Biochemist: The target is PTS sugar transporter subunit IIB from Gammaproteobacteria, with this sequence: METRQLAVALLDALGGRHNLTRLRYCASRVRLALRDEALLDREKIARLGEIRALVAGAGGEHQLVLGPGKARPLYQQLVAAGGLERLVAEDR

The starting minibinder is: SDELRTVTFRIDESDIVESVDEDGEVYPLSETLKELFEDLALAGYDNLVFERRDGKLYLTVTYRDRQ

Structural biologist: All the structures and binding effects here are computed predictions, not laboratory measurements.

Biochemist: The first variant has L40W and A43W in the binder's helix. L40 rests on target P68, while A43 only grazes target R52, L66, G67 and P68. Does it gain or lose affinity?

Structural biologist: It is predicted to lose a great deal, so we keep the starting design. No reliable bound structure emerges. Two tryptophans may be too bulky this close to the target, though either could be responsible.

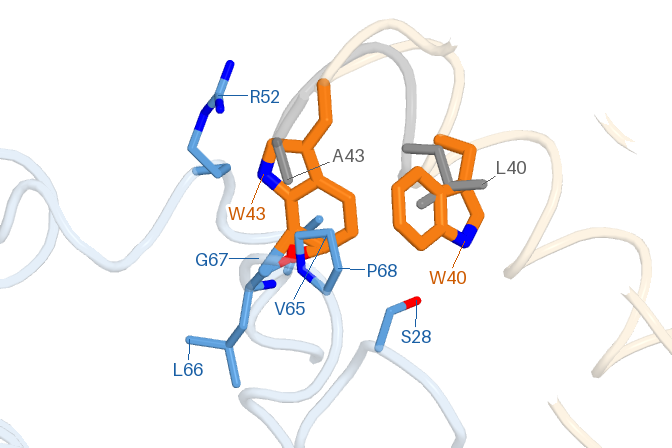
Binder mutations L40W and A43W near target R52, V65 and P68, with old side chains gray, new ones orange and target residues blue. Dashes in these pictures mark polar contacts in a single prediction; some don't hold up in repeat predictions, and the text doesn't count them.

Biochemist: Next, A43W comes with E31F. Binder E31 lies against target C26 and A27 and hydrogen-bonds to A27 and S28. If this variant were built, would it beat the starting design?

Structural biologist: Probably not; it is predicted to fall far short. Its placement is uncertain, but a phenylalanine side chain cannot accept hydrogen bonds from that target loop as glutamate does, and the tryptophan may add crowding.

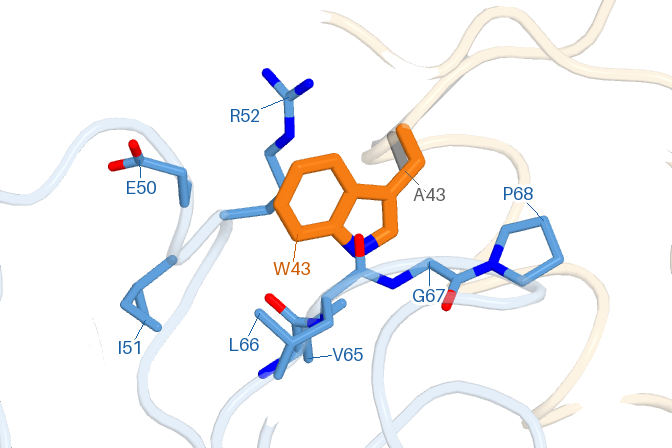
Binder mutation A43W near target R52, V65 and P68, with the variant laid onto the earlier design's pose.

Biochemist: What's the verdict on E35S with A43R? Binder E35 forms a salt bridge with target R31, and A43 is the same lightly touching alanine.

Structural biologist: Unfavorable: much weaker predicted binding. There is no dependable complex to inspect. Serine cannot keep the salt bridge, and arginine would bring positive charge near target R52, so both are plausible causes.

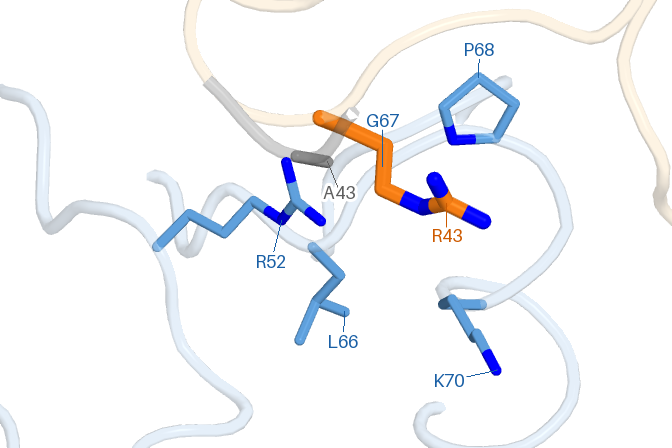
Binder mutation A43R near target R52, P68 and K70.

Biochemist: Would D23K with A43L help or hurt? Binder D23 is in a loop with no lasting target contact, and A43 again just brushes the surface.

Structural biologist: Help, by a large predicted margin, so this becomes the working design. Binder L43 packs against target R52, and the pose shifts. Binder R5, F9 and E18 gain contacts with target K70, P68 and G69 respectively, while binder F9 and L29 leave target A27. Leucine plausibly fills space that alanine leaves empty, though D23K may contribute.

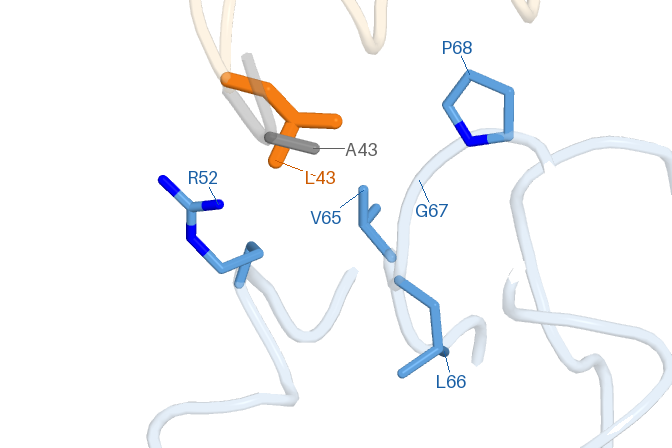
Binder mutation A43L near target R52, V65 and P68.

Biochemist: What's the likely effect of Y27R with L43F? Binder Y27, on the third strand, lies against target Y25, C26 and A27, and L43 against target R52.

Structural biologist: A large predicted loss, and the working design stands. The variant finds no convincing placement. A rigid ring may fit poorly where leucine sits, or arginine may fail to replace the tyrosine's packing.

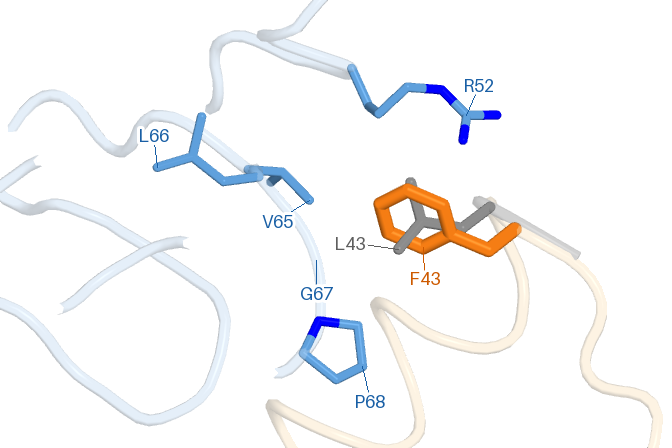
Binder mutation L43F near target R52, V65 and P68.

Biochemist: V61W and Y63E change the binder's fifth strand. V61 now has no consistent contact, but Y63 covers target G67 and P68 and hydrogen-bonds to the P68 backbone. Does binding go down?

Structural biologist: Yes, predicted binding drops sharply, with no trustworthy bound structure. Aromatic rings pack well against proline, so losing the tyrosine is a reasonable suspect, as is the tryptophan's bulk.

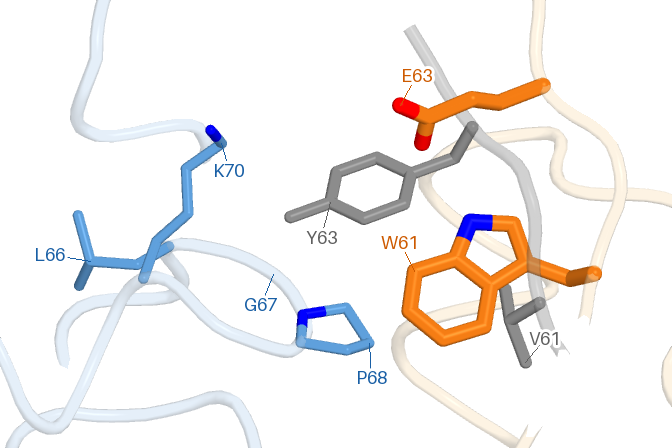
Binder mutations V61W and Y63E near target G67, P68 and K70.

Biochemist: Take Y27M with L36Y. Binder Y27 touches target Y25 through A27, and L36, in the helix, touches target P68. Is affinity gained or lost?

Structural biologist: Lost, heavily, in the prediction. The complex is too uncertain to read new contacts from. Both mutations reshape side chains that pack against the target, so either might spoil the fit.

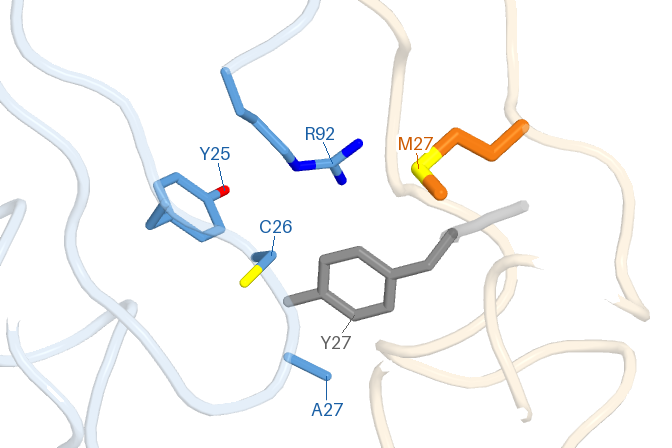
Binder mutation Y27M near target Y25, C26 and A27, with the variant laid onto the earlier design's pose.

Biochemist: Now S19E, S30G, E38A and V49R. Of these binder residues, only E38 has a steady contact, a salt bridge with target R29. If built, would this beat the working design?

Structural biologist: Most likely, yes. Predicted binding improves, and all four mutations carry forward. Binder E19, on the second strand, forms a salt bridge with target R72, while the other three make no steady contact. The pose shifts, bringing binder V7, F9 and Y27 against target G69, A27 and R72 respectively, as binder E18 and E25 lose contacts. Engaging R72 may outweigh the lost bridge, but no mutation is tested alone.

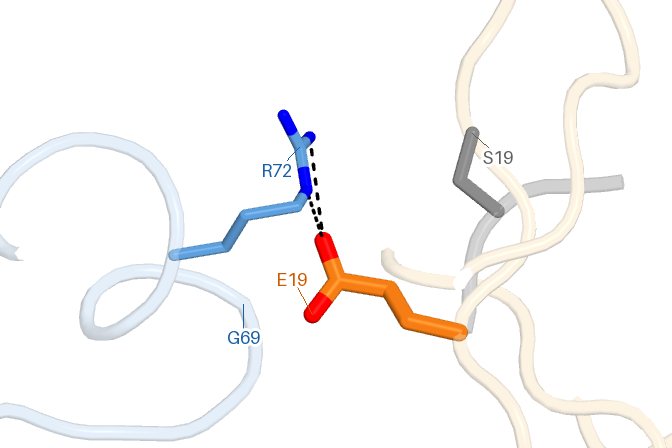
Binder mutation S19E near target G69 and R72, with the old binder laid onto the new pose.

Biochemist: What's the verdict on E18S with D65S? Binder E18 no longer holds a contact, while D65, on the fifth strand, packs and forms a salt bridge with target K70.

Structural biologist: Favorable: stronger predicted binding, so both join the working design. Binder S18 makes no steady contact, S65 only skims target K70, and binder Y63 gains packing against target G67. Giving up the bridge may let the strand settle better, though the contacts don't clearly explain the gain.

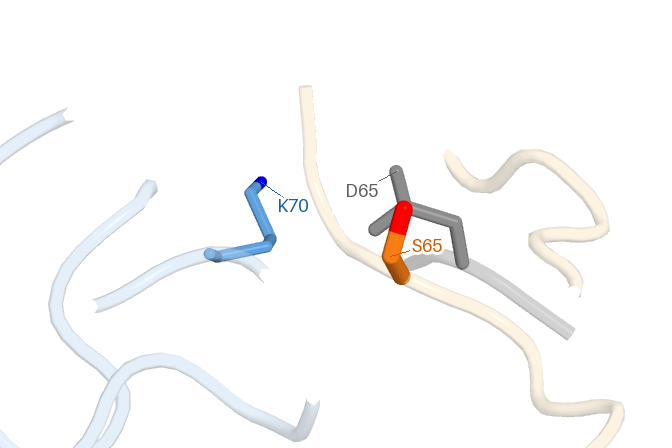
Binder mutation D65S beside target K70.

Biochemist: Would S14N, S18E, L43A and S65D help or hurt? Binder S14 and S18 have no regular partners, L43 now rests on target R52 and V65, and S65 skims target K70.

Structural biologist: Hurt, badly, by the prediction. Binder A43 makes a backbone hydrogen bond to target R52 but lacks the leucine's packing. Binder D65 regains its salt bridge, while R5, F9 and Y63 each lose a packing contact and other contacts form. The lost packing may matter more than the polar gains.

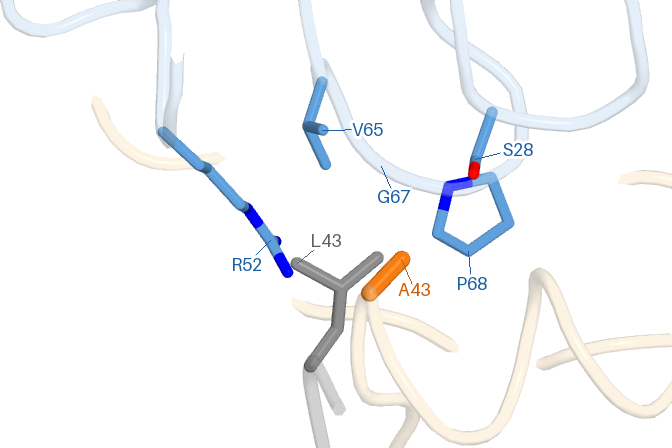
Binder mutation L43A near target R52, V65 and P68.

Biochemist: What's the likely effect of A41K in the binder's helix with L48I on its fourth strand? Neither original residue steadily touches the target.

Structural biologist: A large loss in computed binding. No credible complex forms, and direct contacts don't explain why. The mutations might disturb the binder's own fold.

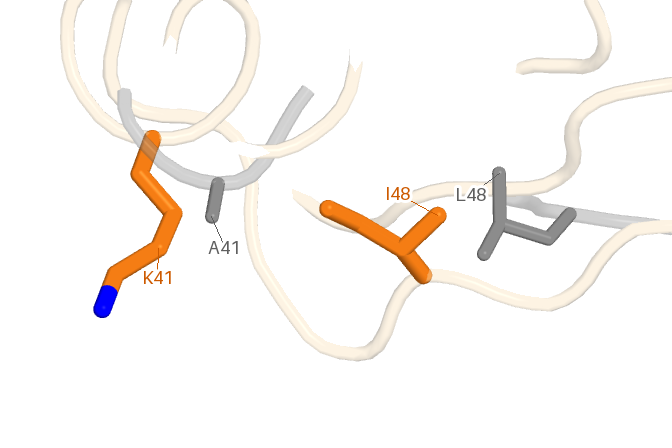
Binder mutations A41K and L48I, with no target residue close enough to be drawn.

Biochemist: Consider Y27W, Y63D, R66Y and Q67K. Binder Y27 leans on target R72, and Y63 holds target G67 and P68. Binder R66 packs against target R52 despite their like charges and makes a backbone hydrogen bond to target K70. Binder Q67 makes only glancing contacts. Does binding go down?

Structural biologist: Yes, it is predicted to go down. Binder W27 keeps the contact with target R72, but D63 and K67 merely brush target K70, and Y66 has no steady partner. Binder Y45 picks up target R52 and P68, apparently too little to offset the losses along the fifth strand.

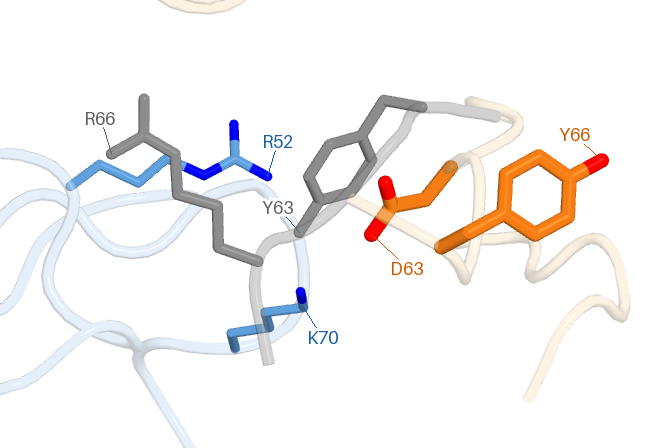
Binder mutations R66Y and Y63D near target R52 and K70, with the old binder laid onto the new pose.

Biochemist: In K34S with S65E, binder K34 is a helix residue without a stable contact, and S65 lightly touches target K70. Does the variant gain or lose affinity?

Structural biologist: It loses predicted affinity. Binder E65 and Y63 now pack against target K70, while binder R5 loses that lysine and Y63 loses target G67. The longer side chain may rearrange this patch unhelpfully, although K34S could play a part.

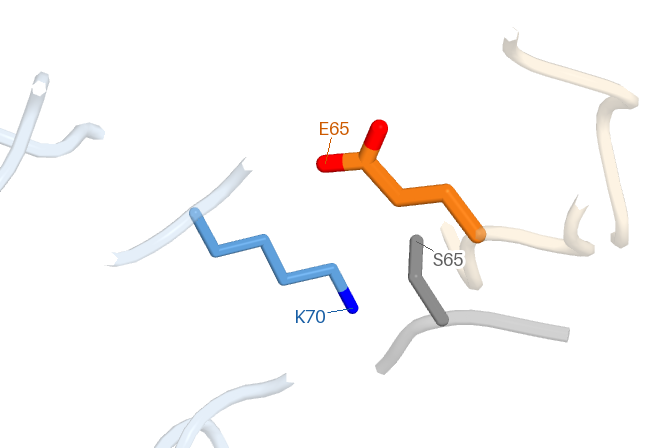
Binder mutation S65E beside target K70.

Biochemist: Suppose S65E were built with L48I instead, replacing the same lightly touching serine and a leucine with no steady contact. Would it beat the working design?

Structural biologist: Probably not; it is expected to fall short. Binder E65 now forms a salt bridge with target K70, but binder Y63 again loses target G67, and R66 comes off target R52. The shared S65E is suspect, though L48I has also appeared in another weaker variant.

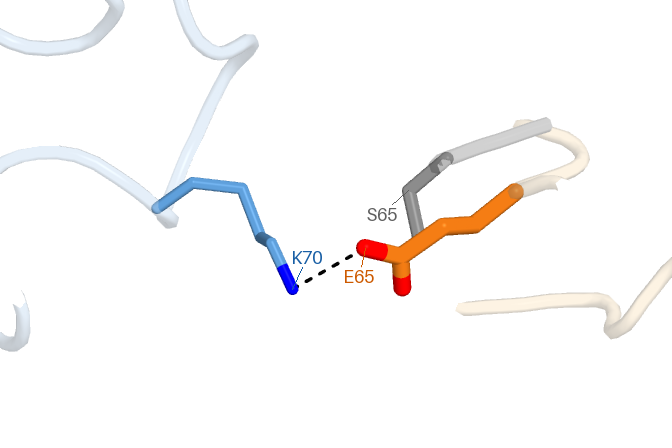
Binder mutation S65E with target K70.

Biochemist: What's the verdict on V7R, E19F, L29V and G30P? Binder V7 sits on target P68 and G69, and E19 pairs with target R72. Binder L29 covers target Y25 through A27 and makes a backbone hydrogen bond to target R92, while G30 has no steady contact.

Structural biologist: Unfavorable: far weaker predicted binding, with no well-defined placement. The variant puts charge at a packing position, removes the acid facing target R72, shortens the leucine and stiffens a loop. Any of these could be costly.

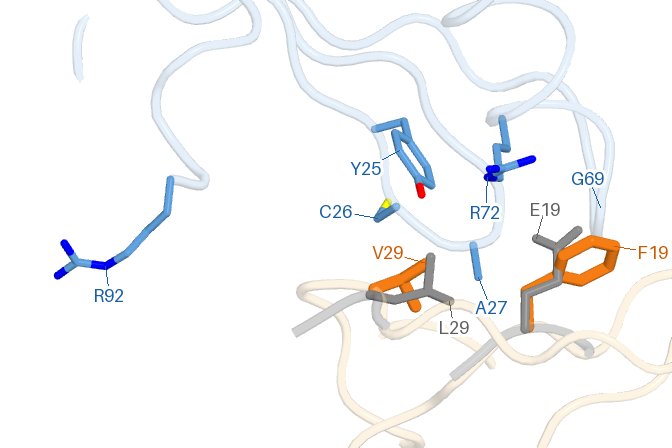
Binder mutations L29V and E19F near target Y25, C26, A27, R72 and R92.

Biochemist: Would R5D with Y27Q help or hurt? Binder R5, on the first strand, lies along target K70, and Y27 along target R72.

Structural biologist: Hurt, with a large predicted loss. Binder D5 forms a salt bridge with target K70, and Q27 still touches target R72. However, binder R66 loses its hydrogen bond to K70, and Y63 leaves target G67. An acid may draw the lysine out of a better arrangement, or glutamine may substitute poorly for the ring.

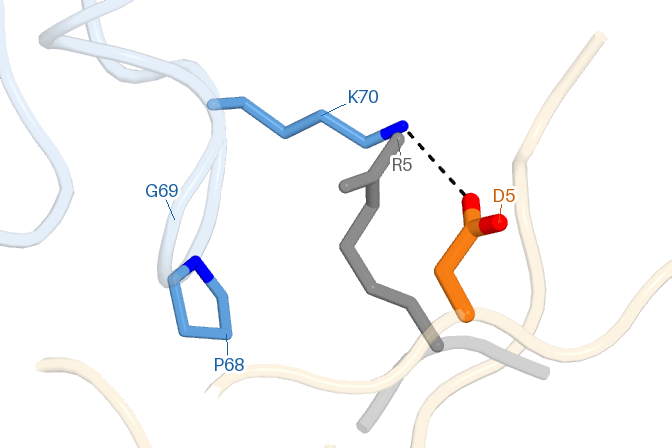
Binder mutation R5D near target P68, G69 and K70.

Biochemist: What's the likely effect of E19S with S65D? Binder E19 bridges to target R72, and S65 hardly reaches target K70.

Structural biologist: A steep loss in predicted binding. The binder cannot be placed with confidence. Serine cannot keep the salt bridge, and an acid returns to binder position 65, so two unfavorable changes may be adding up.

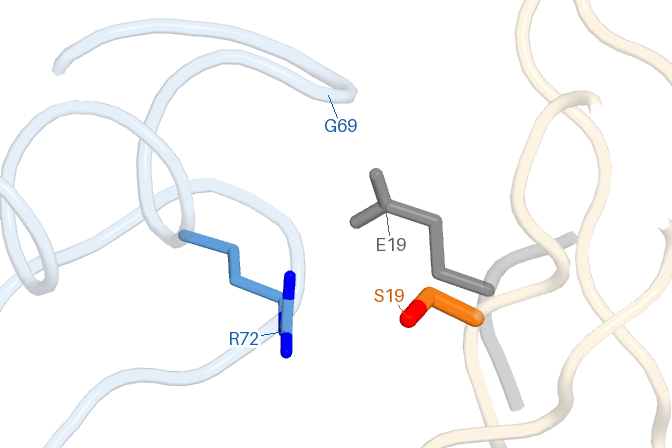
Binder mutation E19S near target G69 and R72.

Biochemist: After R5E and E31G, does binding go down? Binder R5 contacts target K70, while E31 lies on target C26 and A27 and hydrogen-bonds to the A27 backbone.

Structural biologist: Yes, a long way in the prediction. Binder E5 has no lasting contact, and G31 just grazes target C26. The pose shifts, and binder Y63 loses its hydrogen bond to target P68. Losing contacts in two separate patches probably outweighs the new ones made by binder L36 and D39.

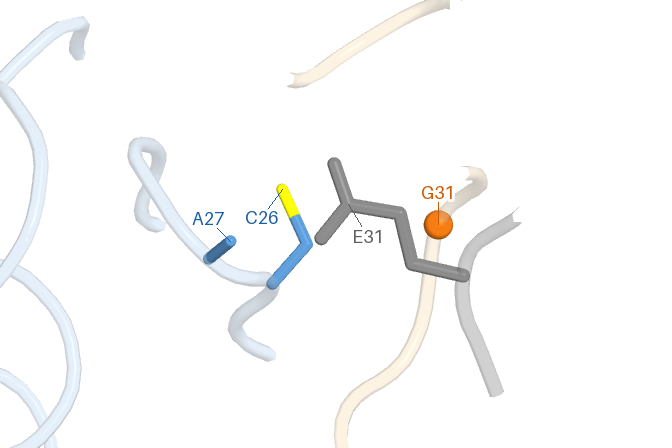
Binder mutation E31G near target C26 and A27.

Biochemist: Take E19Q, Y27L, G30S and R64Y. Binder E19 and Y27 both engage target R72, G30 has no regular partner, and R64 brushes target R52. Is affinity gained or lost?

Structural biologist: Much predicted affinity is lost. Binder Q19, L27 and S30 make no steady contact, and Y64 only brushes target R52. In the shifted pose, binder E35 bridges to target R29 and R31, but binder L29 and E31 lose packing. Releasing target R72 may be a main cause, though the mutations aren't separated.

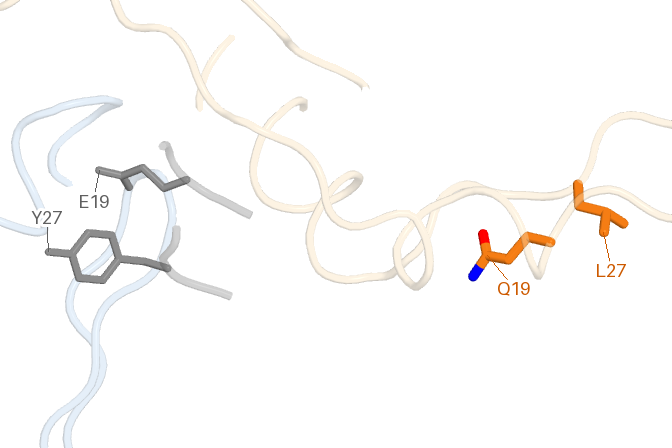
Binder mutations E19Q and Y27L, with the old binder laid onto the new pose and no target residue close enough to be drawn.

Biochemist: Which design is best overall?

Structural biologist: The working design carrying E18S, S19E, D23K, S30G, E38A, A43L, V49R and D65S. It is predicted to bind far better than the start, with a confidently modelled interface. Its sequence is: SDELRTVTFRIDESDIVSEVDEKGEVYPLGETLKELFADLALLGYDNLRFERRDGKLYLTVTYRSRQ

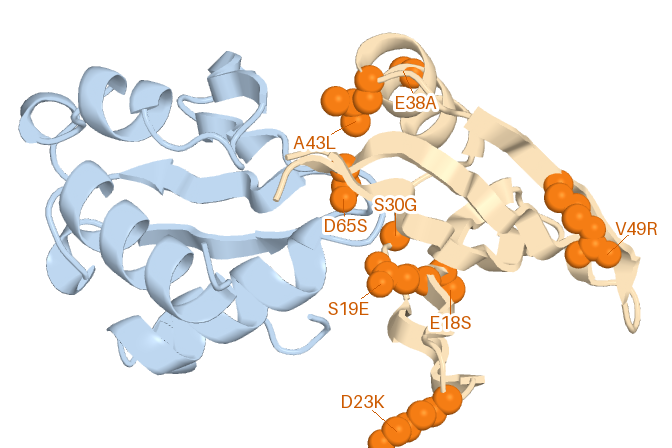
The whole final complex, with the target pale blue, the binder pale orange and side chains that differ from the start as orange spheres.

Biochemist: So what does this target want from a binder?

Structural biologist: The predictions favor close packing around the target's G67, P68 and G69 loop, supplied by hydrophobic binder residues V7, F9 and L40 and by Y63, which adds a hydrogen bond. At binder position 43 they favor leucine against target R52 and V65. Variants with alanine, an aromatic ring or arginine there fare worse.

Along target Y25 through R29, they favor the binder's hydrophobic L29, hydrogen-bonding E31 and acidic D39, which pairs with target R29. Target R72 is best met by an acid at binder position 19 and the ring of Y27.

Target K70 seems better served by packing from binder R5 and a backbone hydrogen bond involving R66, with a small, neutral serine at 65. The predictions argue against acids at binder positions 5 and 65, even when they form salt bridges, and against replacing Y63 with an acid. Because every variant combines mutations, these preferences for individual positions remain inferences.